# Designing a minibinder against type II secretion system protein E

The target is type II secretion system protein E from Gammaproteobacteria, possibly a single domain of it: MEPFLLSSSLTGVMAQRLVRTLCPDCRQPAPATDEEKRLLGITDARTVTLYHPQGCPACNHKGFRGRTAIHELIVVDATLRDLIHRQAGELELERYVRQHSAGIRSNGIEKVLAGETSLDEVLRVTMEA

The starting binder has 70 residues: GYKIRRLVLEDKDGVRIDAIAVSDDDDDDDDDVTIYFLKNDLDDEDRESLLEGFKNGPENFVKVSDEPLQ

Backbone model:
Amino acid sequence: MEPFLLSSSLTGVMAQRLVRTLCPDCRQPAPATDEEKRLLGITDARTVTLYHPQGCPACNHKGFRGRTAIHELIVVDATLRDLIHRQAGELELERYVRQHSAGIRSNGIEKVLAGETSLDEVLRVTMEA
Amino acid sequence: GYKIRRLVLEDKDGVRIDAIAVSDDDDDDDDDVTIYFLKNDLDDEDRESLLEGFKNGPENFVKVSDEPLQ
Repeated sequence: MEPFLLSSSLTGVMAQRLVRTLCPDCRQPAPATDEEKRLLGITDARTVTLYHPQGCPACNHKGFRGRTAIHELIVVDATLRDLIHRQAGELELERYVRQHSAGIRSNGIEKVLAGETSLDEVLRVTMEA
Repeated sequence: GYKIRRLVLEDKDGVRIDAIAVSDDDDDDDDDVTIYFLKNDLDDEDRESLLEGFKNGPENFVKVSDEPLQ
């Protein structure tokens, strides 16, 4: 019941991922490297400041304190719906979704630029699959 | 184990969408939550816009129903 109902009725999937929040007492600002700018999708010559974890007594030397959420929206288009109807395996579904998953990275990048989290945190949860 | 909830969400214009929210029963304050939105009467483009609205401003939606499913 539920699987066939879900496959025929599913129109969108939103996932929440948690990333660690940089410790405000010790986070270190630095200009983004060319590679970091590439990963951020920044192609012009502007200077971008990113923050990095350091570690201090306030964060038990971890460089992070607390967590914040980023979101991924996956729209179930006709192709994805067809894959679900045919009961495609997890690998095939993941491959298709991965082609369209860049949206959660954009949400995470906004928090990176605001200094709330590090680029490495966002990349880890967006590249894991 | 998973915690499964059935939601009905309504935007400011009265447009409703049904959803299933799944989180880990491990209960880290619902750290990783997956929301499965169910088809409504909108066409695909308007439905995508509704979903983007929820993503960008979930506080603008009212939970008309929020019940445990099992």

The site centers on the target strand from Thr11 to Leu18, with the preceding loop and nearby His71, Leu73 and Val75. The binder's third strand pairs with this strand, and its first helix lies across Thr11, Met14, Leu73 and Val75. All structures here are models, so every effect on binding is a prediction.

Each design adds substitutions to the reference, the best binder so far, and is compared with it. Substituted positions always belong to the binder.

## Lys39Arg and Glu52Ala

Lys39 rests against target Ser9 and shares a backbone hydrogen bond with it, while Glu52 touches target Leu73. Predicted binding is about the same, and the reference stays. Arginine keeps the backbone bond and alanine loses the Leu73 contact. New contacts from binder Pro58 and Phe61 may compensate.

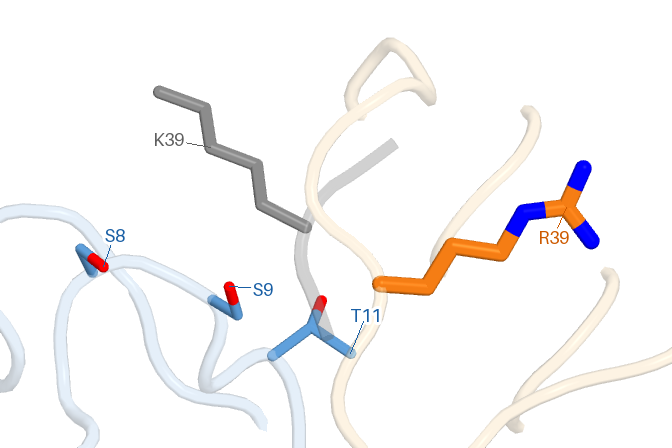
Lys39Arg near target Ser8, Ser9 and Thr11, with the old side chain gray, the new one orange and target residues blue. Dashes in these pictures mark polar contacts in a single prediction; the text counts only contacts that most of the models share.

## Lys39Glu and Arg47Glu

Lys39 meets target Ser9, and Arg47 hydrogen-bonds to target Thr11. This design is predicted to bind more weakly and is dropped. Its placement is uncertain. Reversing both charges on an already acidic binder may be unfavorable, but their effects cannot be separated.

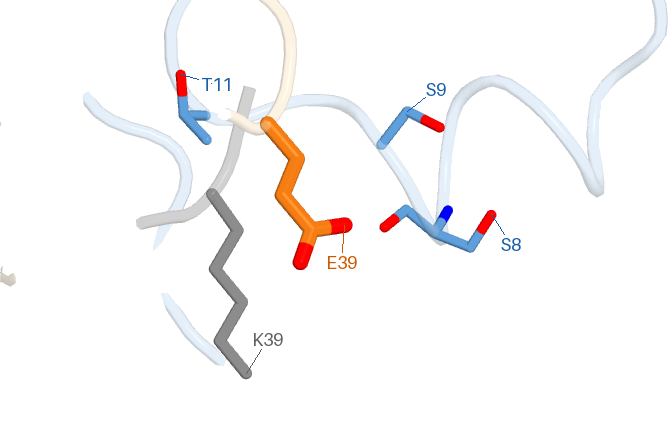
Lys39Glu near target Ser8, Ser9 and Thr11.

## Tyr36Ala and Phe37His

Tyr36 lies on target Leu10 and Val13. Phe37 covers target Gly12 and Met14 and makes backbone bonds to Thr11 and Gly12. The pair is predicted to bind far more weakly and is discarded. No reliable arrangement emerges, plausibly because both substitutions remove nonpolar surface from the paired strand.

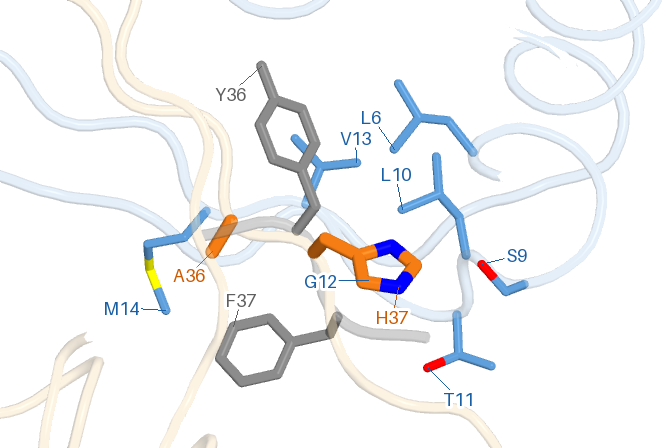
Tyr36Ala and Phe37His near target Leu10, Gly12, Val13 and Met14.

## Tyr36Ile and Phe37Ser

The same rings, over target Leu10, Val13, Gly12 and Met14, are replaced differently. Much weaker binding is predicted, with no dependable placement, so the reference holds. Isoleucine is nonpolar and suits strands, which casts suspicion on the small, polar serine.

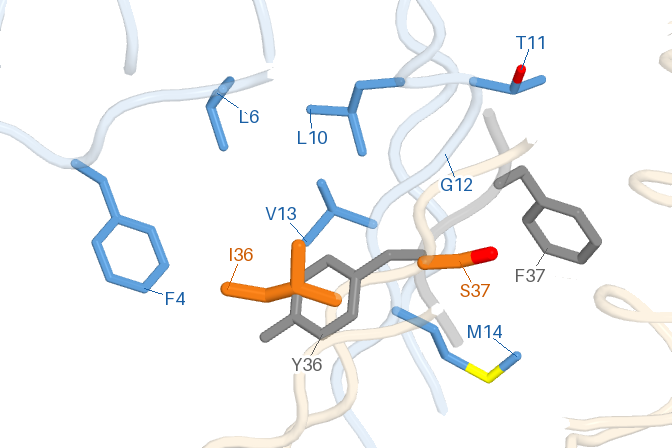
Tyr36Ile and Phe37Ser near target Leu10, Gly12, Val13 and Met14.

## Tyr36Phe and Arg47Met

Tyr36 touches target Leu10 and Val13, and Arg47 bonds to target Thr11. Predicted binding barely moves, and neither substitution is kept. Phenylalanine keeps the ring's contacts, and methionine touches Thr11 without a hydrogen bond. The tyrosine hydroxyl and the arginine's bond both appear dispensable.

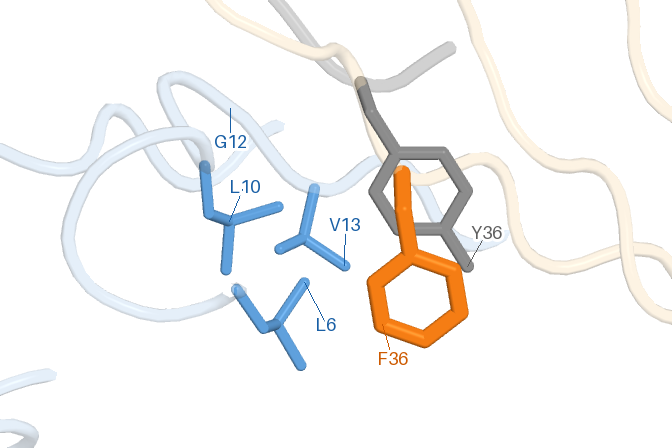
Tyr36Phe near target Leu6, Leu10, Gly12 and Val13.

## Phe37Ser and Phe54Tyr

Both phenylalanines press on target Met14, and Phe37 also covers Gly12. The design is predicted to bind much more weakly and is set aside. It has no trustworthy placement. Serine at 37 again accompanies a large loss, though the added hydroxyl at 54 could contribute.

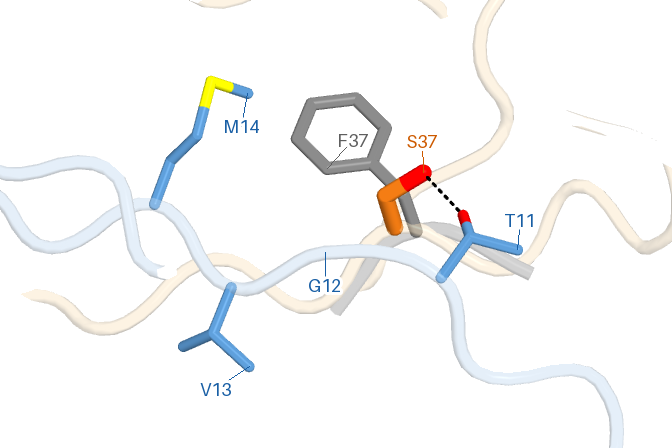
Phe37Ser near target Thr11, Gly12, Val13 and Met14.

## Leu38Ile and Arg47Gln

Leu38 touches target Ser9, and Arg47 bonds to target Thr11. The prediction is essentially unchanged, as is the reference. Both new side chains touch the same partners, although the Thr11 hydrogen bond is gone. Position 47 seems able to do without its positive charge.

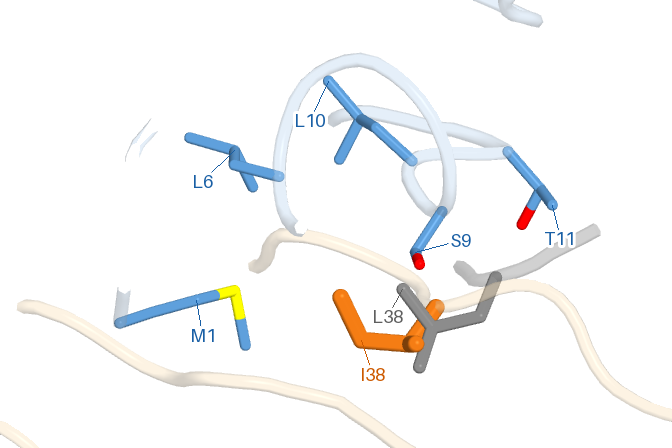
Leu38Ile near target Leu6, Ser9, Leu10 and Thr11.

## Leu51Ile

Leu51, in the helix, sits against target Thr11 and Leu73. The variant is predicted to bind more weakly and is not retained. Isoleucine touches target Val75 instead, and binder Arg47 loses Thr11. Branching close to the backbone probably changes how the helix seats.

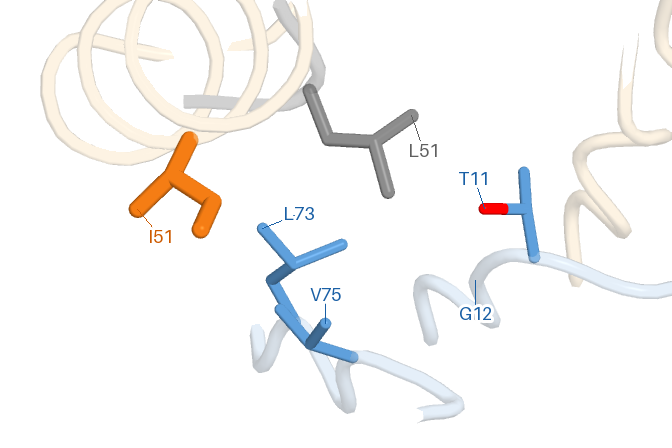
Leu51Ile near target Thr11, Gly12, Leu73 and Val75.

## Val15Asn and Ile35Trp

Binder Val15 has no lasting target contact, while Ile35 lies on target Met14 and pairs with its backbone. This design is predicted to bind more tightly and becomes the reference. Tryptophan keeps both interactions, and asparagine stays off the target. The larger ring may cover Met14 better, but neither substitution is tested alone.

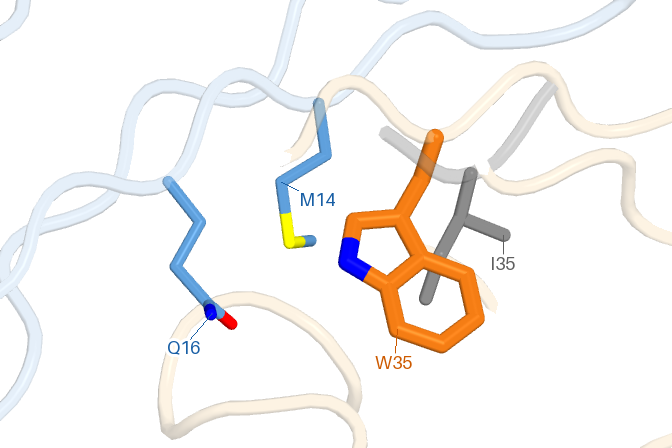
Ile35Trp near target Met14 and Gln16.

## Phe37Tyr

Phe37 covers target Gly12 and bonds to the backbone of Thr11 and Gly12. With tyrosine, the binder is predicted to bind far more weakly, so phenylalanine stays. The binder shifts, the ring moves to target Leu10 and Val13, and those backbone bonds disappear. The original niche probably has no room or partner for a hydroxyl.

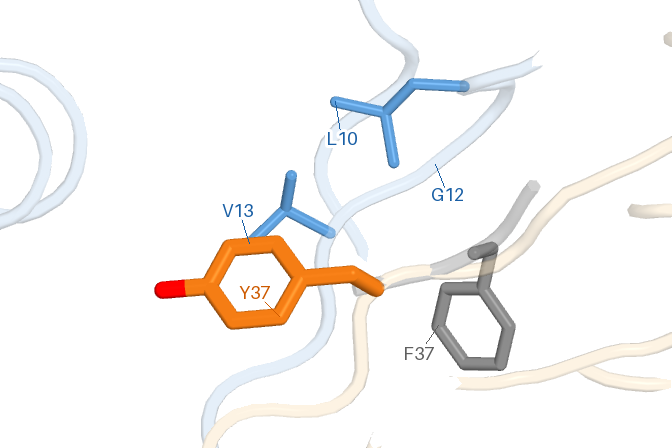
Phe37Tyr near target Leu10, Gly12 and Val13, with the old binder overlaid on the new pose.

## Phe37Asn and Gly57Leu

Phe37 sits over target Gly12, and Gly57 only grazes target His71. Predicted binding falls sharply, and the pair is abandoned. The model settles on no clear placement. A polar residue at 37 fits the earlier losses, though replacing a flexible loop glycine may also cost something.

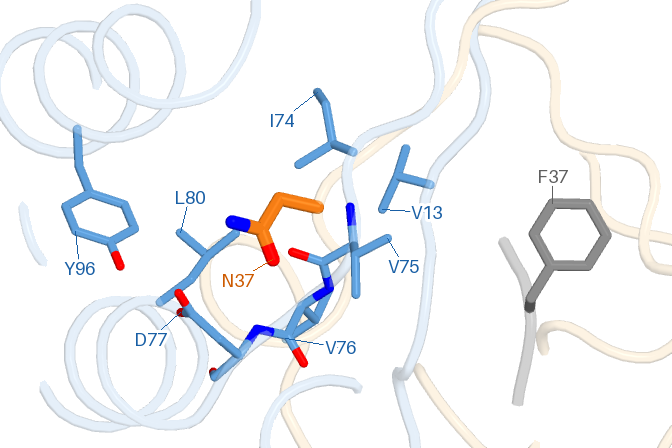
Phe37Asn with target Val13, Ile74, Val75 and Tyr96, the variant overlaid on the earlier design's pose.

## Asp29Pro

Asp29 lies in an acidic loop and makes no persistent target contact. Binding is predicted to be similar, and aspartate remains. Proline also stays clear of the target. Its neighbors gain interactions, including a salt bridge from binder Asp28 to target Arg67, without evident benefit.

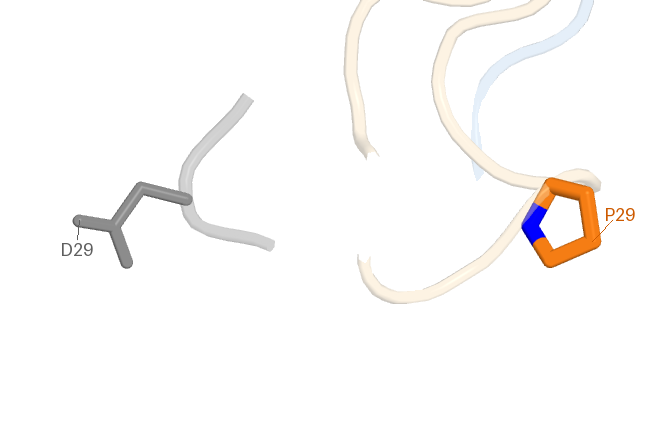
Asp29Pro, with the old binder overlaid on the new pose and no target residue close enough to draw.

## Phe37Met and Lys55Arg

Phe37 covers target Gly12, and Lys55 leans on target Leu73. The design is predicted to bind about as tightly as the reference, which stays. Methionine preserves the backbone bonds and touches target Gly12 and Met14, while arginine keeps Leu73. Position 37 apparently needs nonpolar bulk, which need not be aromatic.

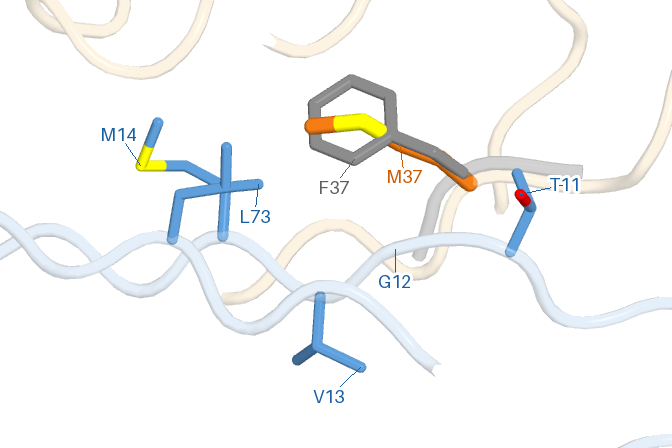
Phe37Met near target Gly12, Met14 and Leu73.

## Thr34Ile and Leu69Val

Thr34 brushes target Val13 and Met14, and Leu69 brushes target Phe4. No clear change in binding is predicted, and neither is adopted. Isoleucine reaches target Ala15, while valine has no regular contact. Both positions seem peripheral.

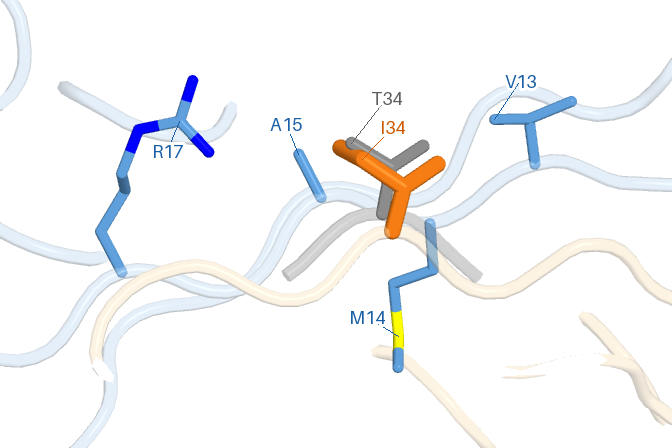
Thr34Ile near target Val13, Met14, Ala15 and Arg17.

## Lys55Ala

Lys55 leans on target Leu73. The alanine variant is predicted to bind more tightly and takes over as the reference. Ala55 touches target His71 and Leu73, and its backbone hydrogen-bonds to His71. Binder Trp35 gains a hydrogen bond to target Gln16, though Arg47 loses its bond to Thr11. A short, helix-favoring side chain probably lets the helix settle closer.

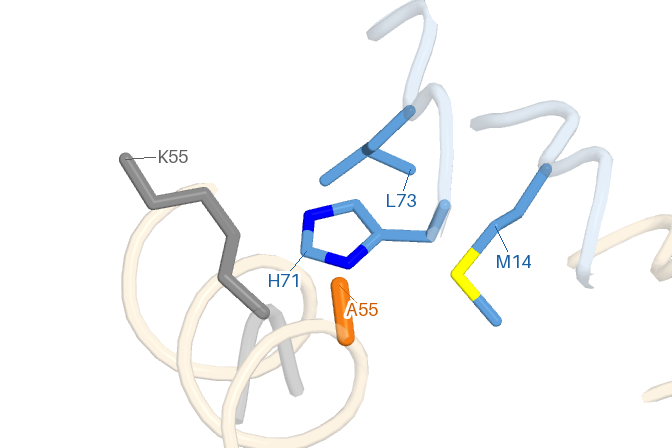
Lys55Ala near target Met14, His71 and Leu73.

## Asp32Glu and Leu38Phe

Asp32 forms a salt bridge with target Arg17, and Leu38 now makes a backbone hydrogen bond to target Thr11. The pair is predicted to bind more tightly, making it the new reference. Glutamate keeps the bridge, phenylalanine spreads over target Leu6, Ser9 and Leu10, and binder Arg47 regains its Thr11 bond. Burying those leucines is a plausible source of the gain, although the glutamate may contribute.

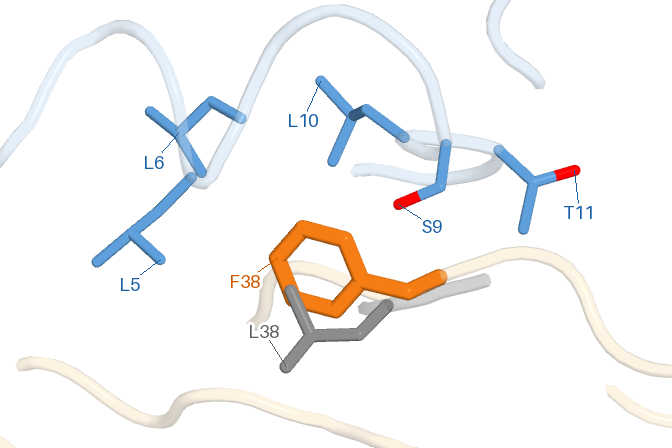
Leu38Phe near target Leu6, Ser9 and Leu10.

## Glu48Lys

Glu48 rests on target Val75. Predicted binding holds level, and glutamate is retained. Lysine makes the same contact, suggesting that the side chain's carbon stem matters more here than its charge.

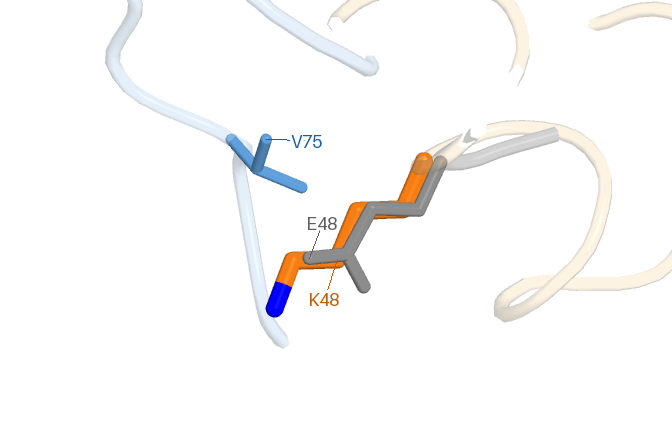
Glu48Lys near target Val75.

## The resulting binder

The best design carries Val15Asn, Asp32Glu, Ile35Trp, Leu38Phe and Lys55Ala: GYKIRRLVLEDKDGNRIDAIAVSDDDDDDDDEVTWYFFKNDLDDEDRESLLEGFANGPENFVKVSDEPLQ

It is predicted to bind far more tightly than the starting binder, and its interface is modeled with confidence.

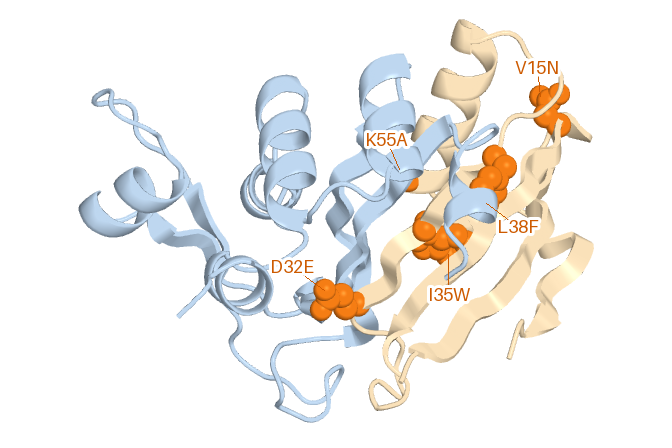
The final complex, with the target pale blue, the binder pale orange and side chains that differ from the start as orange spheres.

## What this target wants

The predictions favor a binder strand that pairs with the target backbone between Ser9 and Leu18 and carries large, mostly nonpolar side chains. These are tryptophan at 35 over target Met14 and Gln16, tyrosine or phenylalanine at 36 over Leu10 and Val13, and phenylalanine at 38 over Leu6 and Leu10. Position 37, above target Gly12, looks most sensitive, accepting phenylalanine or methionine.

In the binder helix, the models favor leucine at 51 and alanine at 55, with Phe54 resting on target Met14. Positions 47 and 48 are more permissive. Acidic residues at 31 and 32 complement target Arg67 and Arg17.

The predictions argue against polar side chains at 37, including tyrosine, against isoleucine at 51, and against making 39 and 47 acidic together.